The target was a nucleotidyltransferase from the bacterial candidate phyla, or possibly one domain of it: MNNALESITDDFNKALNRLSEALELAPTRIHKDATIQRFEFCFELSWKTIKLFLNNQGIECKSPRDCFRRAADYGLIDNPARWFDFLDARNLIAHTYNIKTADKIYKKAAIFRKNAQKLLNELKEQ

The starting binder was a nanobody, numbered here sequentially along its chain: QVQLVESGGGLVQAGGSLRLSCAASGSLANVLVAGWYRQAPGKQRELVAAINRNGDTEYADSVKGRFTLSRDNAKNTVYLQMNSLKPEDTAVYYCNVLAYRQYWGQGTQVTVSS

In silico complex, binder last:
């Protein structure tokens, strides 16, 4: 693992810890909004770390969706469809944020945390 | 390194008032949420009150109308004004701040006697 990949992987780890901390707080409106902000940041680091990892293996991916497909083919993740669901949740933040969508995103953020931890563990084994 | 310092706890008779303070002992950047949790013996920790960056507040149903959360940005301090206290409010009260990191105070005891 080279220095650039180590650096972004460490940033991903830190972001995942911050998301995990927020998920332990009471699931009130104020805390959900804060957790969603951390989910968005952590999600962006997850696919950018995948992109850099795959690029170091000679595999280019141009979008989050493409990167998740190629990550699954490589064996970094076991279910790209679930990662497509996380991408959909991230897109709701950017385009249609309200009370109903926030609740959906918050639920996805909790599922994302577990899947992101598996990804992080797999990246560290490489 | 940031530490949260709580003060204002103590023993009070039912119907009385206390004001809790929570001050940060260092620089806090990007505070998203600040507030108070409490934990009574044998019970799970519960949210009492929270305030976000915009000044929006939330309260547990059991304390609405009796407790007021406020913030003094000049002093980097949050306050919990607790009026009309009941024996059920007896607990250890913890300050919580969600910024870049999450911070907890050490807790301050509030005891409400009947």
């Amino acid at each position: 693992m080279n220095n650039a990949l180590e650096s972004i992987t460490d940033d991903f780890n830190k972001a995942l810890n911050r998301l995990s901390e927020a998920l332990e707080l009471a699931p009130t409106r104020i805390h959900k909004d804060a957790t969603i902000q951390r989910f968005e940041f952590c999600f962006e680091l997850s696919w950018k770390t995948i992109k850099l990892f795959l690029n170091n293996q000679g595999i280019e991916c141009k979008s989050p969706r493409d990167c998740f497909r190629r990550a699954a083919d490589y064996g970094l993740i076991d279910n790209p469809a679930r990662w497509f669901d996380f991408l959909d949740a991230r897109n709701l933040i950017a385009h249609t944020y309200n009370i109903k969508t926030a609740d959906k995103i918050y639920k996805k953020a909790a599922i994302f945390r577990k899947n992101a931890q598996k990804l992080l563990n797999e990246l560290k084994e490489q | 390194q940031v530490q949260l310092v709580e003060s204002g706890g103590g023993l009070v008779q039912a119907g009385g008032s206390l004001r809790l303070s929570c001050a940060a002992s260092g620089s806090l950047a990007n505070v998203l949420v600040a507030g108070w949790y409490r934990q009574a013996p044998g019970k799970q920790r519960e949210l009492v009150a929270a305030i976000n960056r915009n000044g929006d507040t939330e309260y547990a149903d059991s304390v609405k109308g009796r407790f007021t959360l406020s913030r003094d940005n000049a002093k980097n301090t949050v306050y919990l004004q607790m009026n009309s206290l009941k024996p059920e409010d007896t607990a250890v009260y913890y300050c919580n701040v969600l910024a870049y990191r999450q911070y907890w105070g050490q807790g301050t005891q509030v005891t409400v006697s009947s």

All structures and effects on binding were computed by a predictive model rather than measured.

The first design, carrying the replacement of tyrosine 100 to serine in the binder's CDR3, was predicted to bind about as well as the starting nanobody, which remained the current lead. Tyr100 had hydrogen-bonded through its backbone to the target's Arg38, whereas serine only grazed Arg18 and Arg38. Neither the ring nor that bond appeared essential.

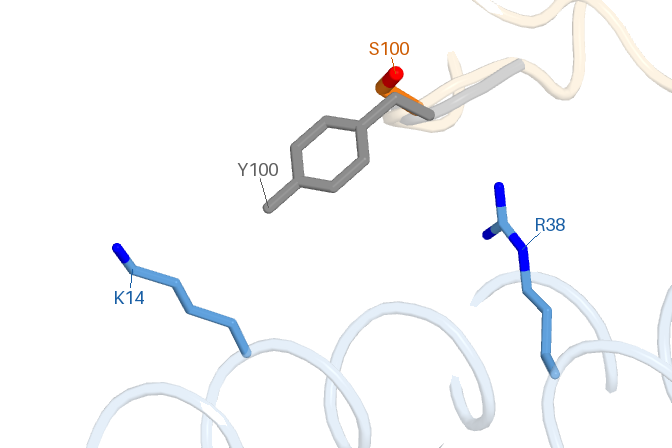
Tyrosine 100 to serine, with the old side chain in gray, the new one in orange and target residues Lys14 and Arg38 in blue. Each close-up shows one of several predicted models, with close polar atoms joined by dashes; the discussion ignores those that don't recur across predictions.

Arginine 101 to alanine, also in CDR3, produced much looser predicted binding than the current lead. Arg101 had rested against the target's Arg18 despite their like charges, and with alanine no reliable binding position emerged. The long side chain's packing may have outweighed the repulsion.

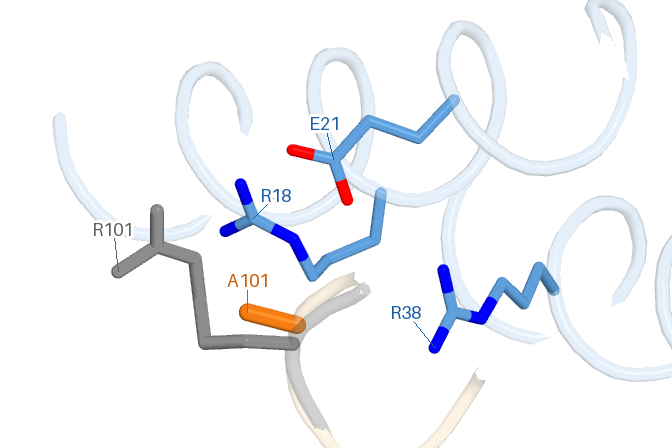
Arginine 101 to alanine, with target Arg18, Glu21 and Arg38.

For glutamate 58 to threonine in CDR2, predicted affinity fell. Glu58 had hydrogen-bonded to the target's Thr28 and to the backbone of Arg29 and Ile30, while packing against the latter two. Threonine touched Thr28 and Ile30 but made none of these bonds, probably because it was too short. A new contact between binder Val33 and target His31 did not compensate.

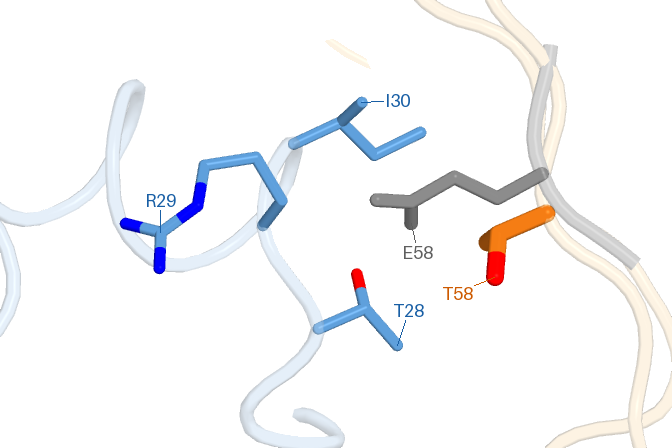
Glutamate 58 to threonine, with target Thr28, Arg29 and Ile30.

Asparagine 96 to tryptophan, at the base of CDR3, was set against the current lead, and its computed binding was far inferior. Asn96 had only brushed the target's Leu25, and the variant could not be placed with confidence. There may have been no room for an indole ring.

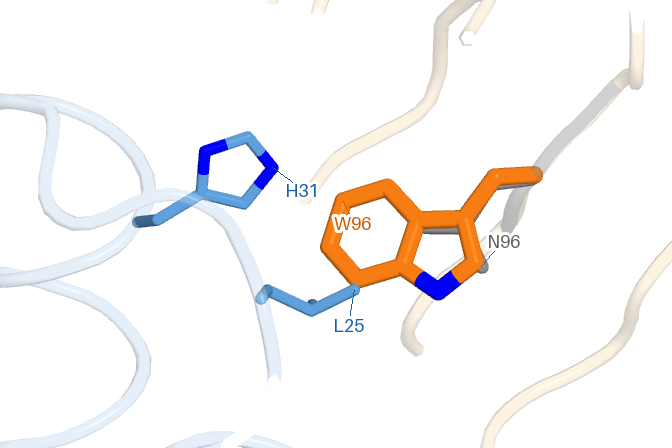
Asparagine 96 to tryptophan, laid onto the earlier design's pose, with target Leu25 and His31.

Carrying glutamate 58 to tyrosine, the binder formed a much weaker predicted interaction. No dependable complex was obtained. A bulky, neutral ring presumably could not reproduce the carboxylate's hydrogen bonds around the target's Thr28.

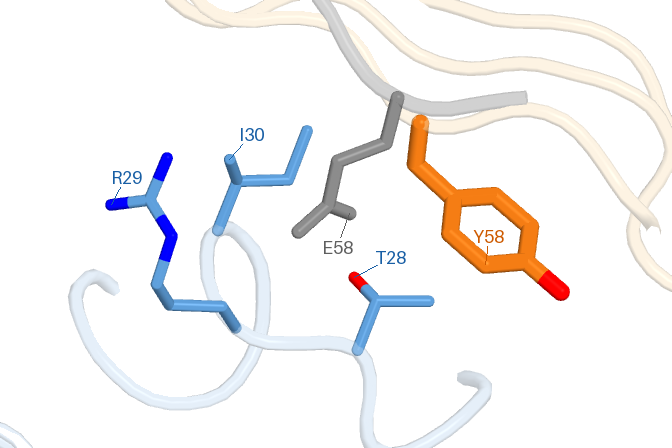
Glutamate 58 to tyrosine, with target Thr28, Arg29 and Ile30.

The design with leucine 98 to threonine in CDR3 was predicted to fall far short of the current lead. Leu98 had nestled against the target's Ala22, Leu25 and Arg38, while the variant's placement was uncertain. The smaller, more polar threonine probably left this largely nonpolar patch poorly filled.

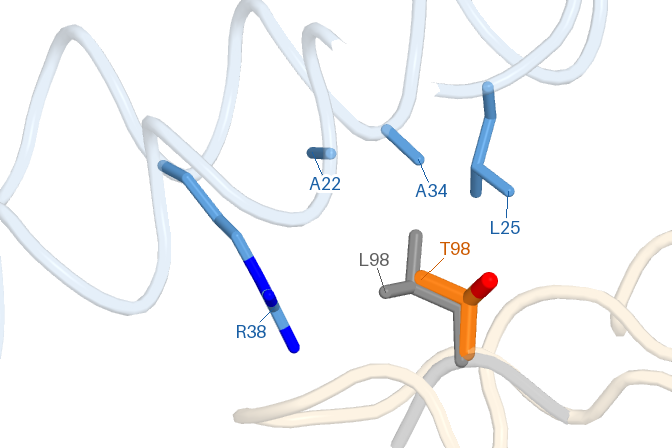
Leucine 98 to threonine, laid onto the earlier design's pose, with target Ala22, Leu25, Ala34 and Arg38.

Threonine 57 to isoleucine in CDR2 gave roughly equivalent predicted binding and was not retained. Both side chains merely skimmed the target's Ile30. Binder Leu47 lost its packing on target Thr28, as did binder Glu58 on target Arg29, without evident cost.

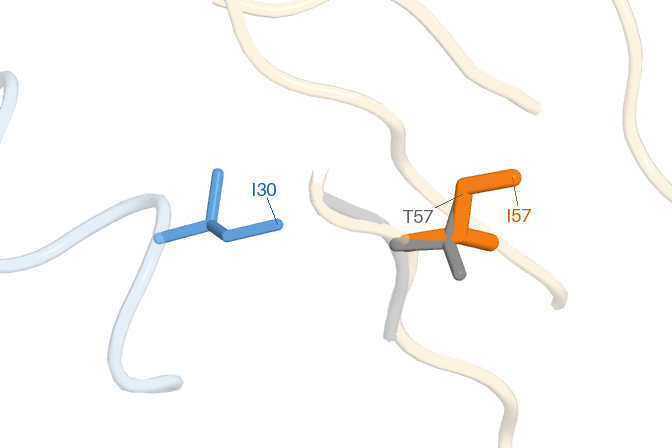
Threonine 57 to isoleucine, with target Ile30.

With glutamate 58 to lysine, computed affinity dropped sharply, and the model found no trustworthy arrangement. Lysine cannot accept hydrogen bonds from backbone amides, as the glutamate probably did, and its positive charge may also have been unwelcome beside the target's Arg29.

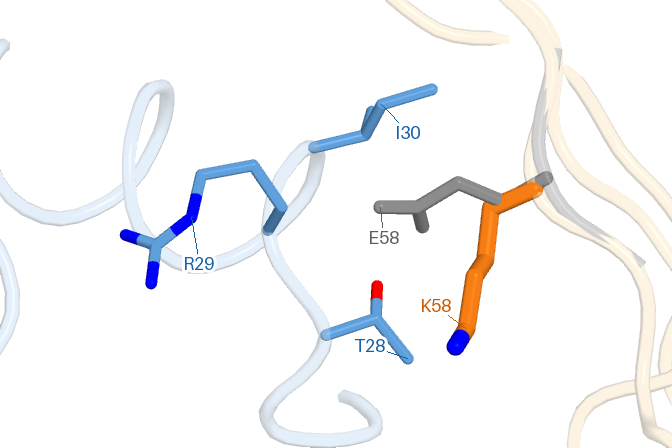
Glutamate 58 to lysine, laid onto the earlier design's pose, with target Thr28, Arg29 and Ile30.

Tyrosine 100 to tryptophan proved inferior to the current lead in predicted binding. The backbone bond to the target's Arg38 survived, and the larger ring gained nothing. The same two packing contacts were lost as with isoleucine 57, where their loss had been tolerated, so the contacts did not explain the decline.

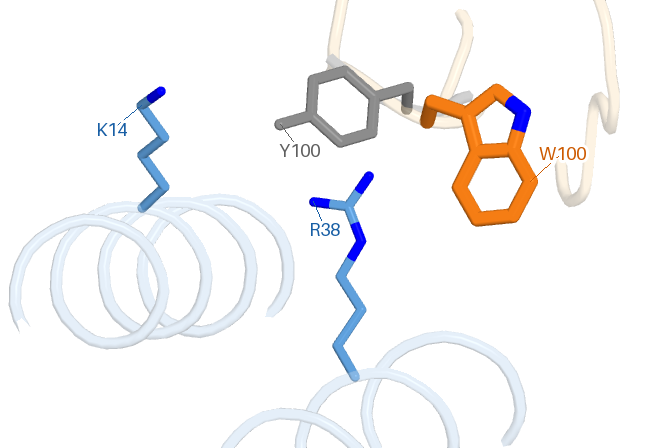
Tyrosine 100 to tryptophan, with target Lys14 and Arg38.

With alanine 99 to aspartate in CDR3, the modelled interaction was much weaker. Ala99 had hydrogen-bonded through its backbone to the target's Arg38. Although an acid might seem a natural partner for arginine, the variant had no well-defined position, suggesting that the side chain disturbed the loop's fit.

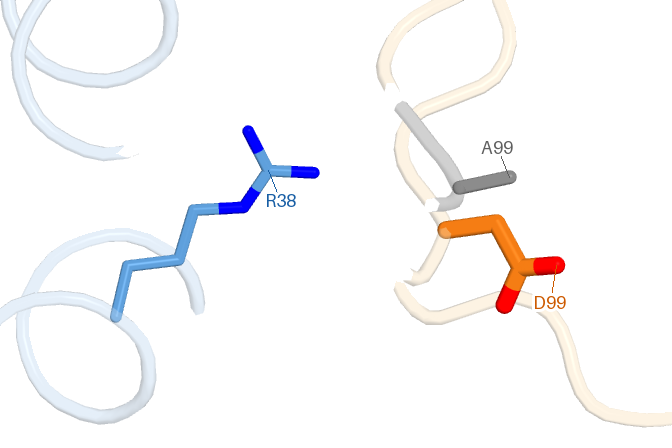
Alanine 99 to aspartate, with target Arg38.

The binder carrying alanine 99 to leucine was predicted to underperform the current lead. It kept the backbone bond to the target's Arg38, and binder Val33 gained a contact with target His31, so the contacts offered no explanation. Taken with the aspartate, this suggested a preference for a small residue.

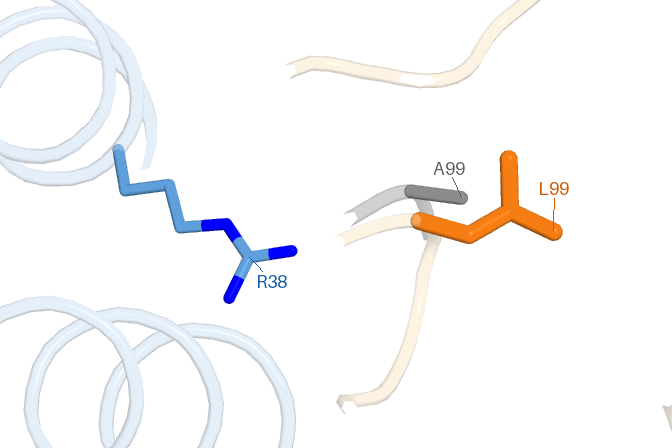
Alanine 99 to leucine, with target Arg38.

Glutamate 58 to glutamine produced looser predicted binding, with no reliably placed complex. Glutamine has nearly the same shape but lacks the charge and exchanges one acceptor oxygen for a donor group. The target's Thr28 to Ile30 segment therefore seemed to favor the carboxylate itself.

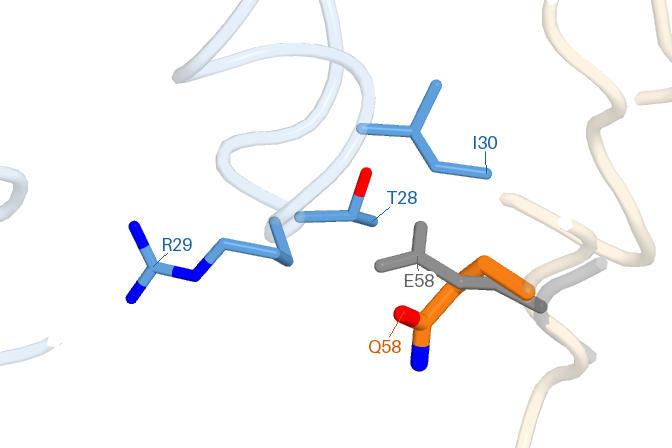
Glutamate 58 to glutamine, with target Thr28, Arg29 and Ile30.

For glutamate 58 to tryptophan, predicted affinity fell steeply, and the binding geometry was again uncertain. Like tyrosine, tryptophan offered a broad surface where the target apparently needed hydrogen-bond acceptors.

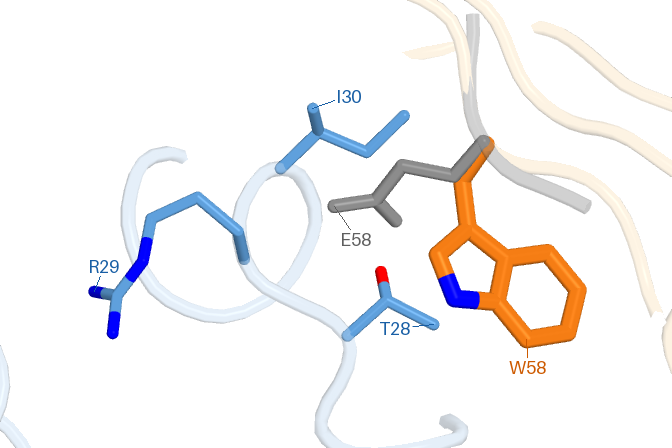
Glutamate 58 to tryptophan, with target Thr28, Arg29 and Ile30.

Arginine 101 to leucine was far inferior in computed binding and yielded no credible complex. As with alanine, removing the like charge beside the target's Arg18 was not enough. Leucine may have lacked the reach or flat surface needed to lie against that residue.

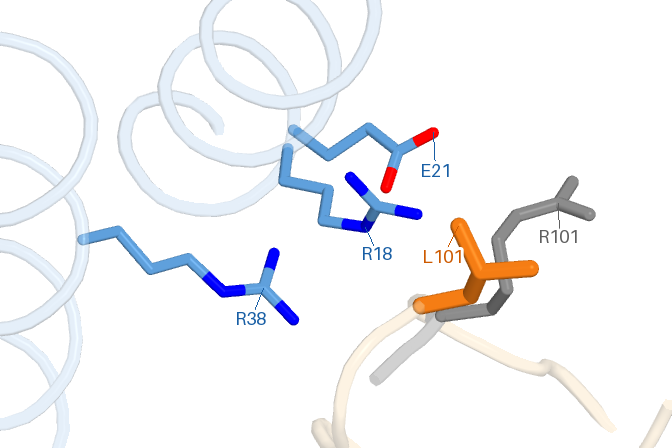
Arginine 101 to leucine, with target Arg18, Glu21 and Arg38.

Carrying glutamine 102 to leucine in CDR3, the binder formed a much stronger predicted interaction, and this design became the current lead. Leucine kept glutamine's packing on the target's Glu21 and Leu25 and added a backbone hydrogen bond to Glu21. Its neighbors also engaged: binder Tyr100 packed on target Arg18, and binder Arg101 now lay against target Glu21, forming a salt bridge. A nonpolar side chain probably suited Leu25 better and helped seat the whole loop.

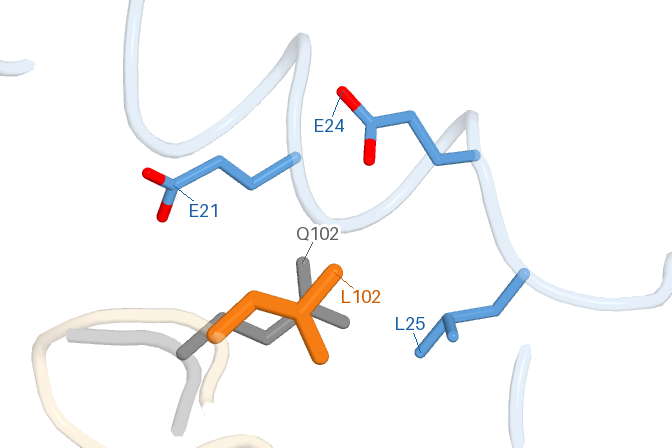
Glutamine 102 to leucine, with target Glu21, Glu24 and Leu25.

Added to that background, arginine 101 to tryptophan was predicted to outperform the current lead and was carried forward. The salt bridge to the target's Glu21 gave way to packing across its Lys14, Asn17 and Arg18. An indole can lie along such long side chains and interact favorably with their positive charges. Alanine and leucine offer no such face, although they had been tested before Leu102 was present.

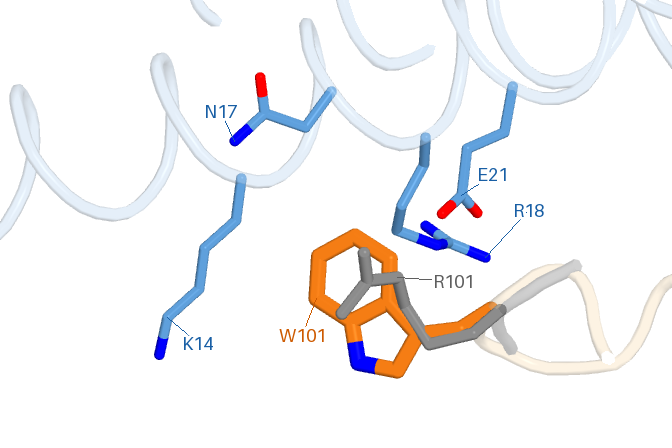
Arginine 101 to tryptophan, with target Lys14, Asn17, Arg18 and Glu21.

Leucine 32 to aspartate in CDR1 produced tighter predicted binding and joined Trp101 and Leu102 in the current lead. By this stage, Leu32 made only glancing contact with the target's Ala34, Gln37 and Arg38. Aspartate formed a salt bridge with Arg38, which apparently outweighed the loss of binder Tyr100's backbone bond to the same residue.

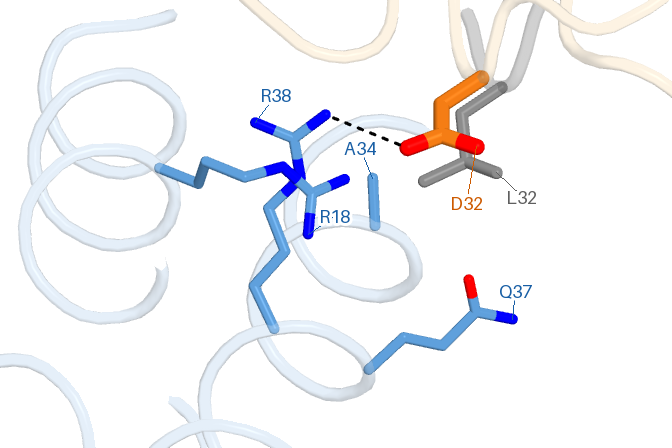
Leucine 32 to aspartate, with target Arg18, Ala34, Gln37 and Arg38.

For leucine 98 to tyrosine, predicted affinity fell markedly. Tyrosine kept the packing on the target's Ala22, Leu25 and Arg38, extended it to Glu21, and hydrogen-bonded to Arg38 and the backbone of Arg18 and Ala22. Binder Trp101 also reached target Glu21. These added contacts did not account for the result, although crowding or burial of a polar group might. Together with threonine, tyrosine pointed to a site suited to a medium-sized nonpolar residue.

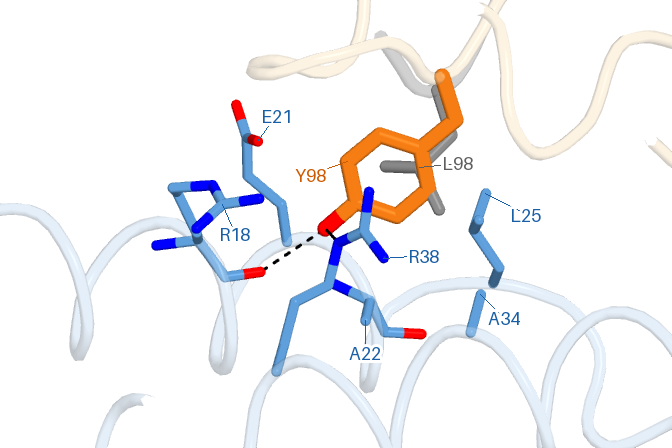
Leucine 98 to tyrosine, with target Arg18, Glu21, Ala22, Leu25, Ala34 and Arg38.

Aspartate 56 to isoleucine in CDR2 was practically indistinguishable from the current lead in predicted binding and was not kept. Both residues scarcely reached the target's Ile30, so, like its neighbor at 57, this position appeared peripheral.

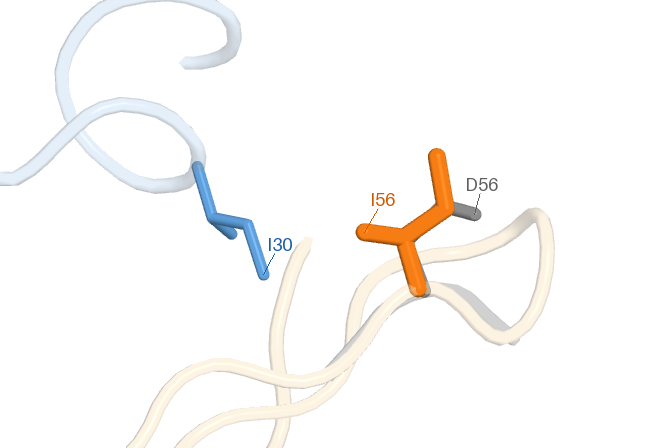
Aspartate 56 to isoleucine, with target Ile30.

The best design thus combined Asp32, Trp101 and Leu102. Its interface was modelled with confidence, and it was predicted to bind far better than the starting nanobody.

Its sequence was: QVQLVESGGGLVQAGGSLRLSCAASGSLANVDVAGWYRQAPGKQRELVAAINRNGDTEYADSVKGRFTLSRDNAKNTVYLQMNSLKPEDTAVYYCNVLAYWLYWGQGTQVTVSS

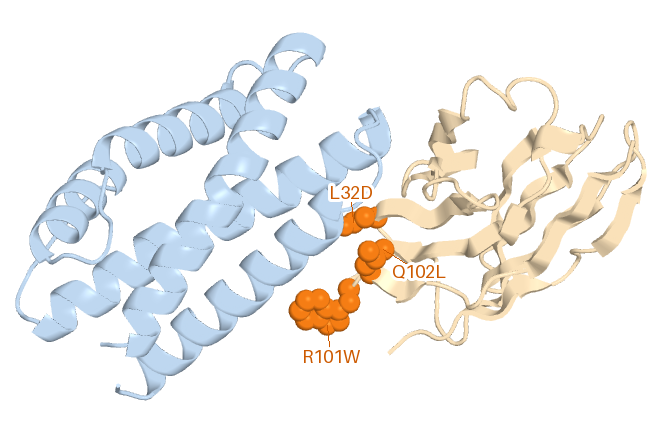
The final complex, with the target in pale blue, the binder in pale orange and the side chains that differ from the start as orange spheres.

Overall, the predictions favored a binder whose CDR3 lay along the target's helical surface, with tryptophan at 101 across Lys14, Asn17 and Arg18, and leucines at 98 and 102 against Leu25. The target's Arg38 was best served by an aspartate at binder position 32 and a backbone bond from a small alanine at 99. Its Thr28 to Ile30 segment called for glutamate at binder position 58, which no tested alternative matched. Binder Val33, Tyr37, Leu47, Asn52 and Trp104 completed the interface around target Leu25, Ala26, Ile30 and His31, but were never varied.

The predictions disfavored tryptophan at binder positions 96 and 100, threonine or tyrosine at 98, aspartate or leucine at 99, and alanine or leucine at 101, while isoleucine at 56 or 57 offered nothing. Extra bulk or additional contacts were not enough in themselves, and the computed gains came where a side chain's shape and charge suited the target residues it faced.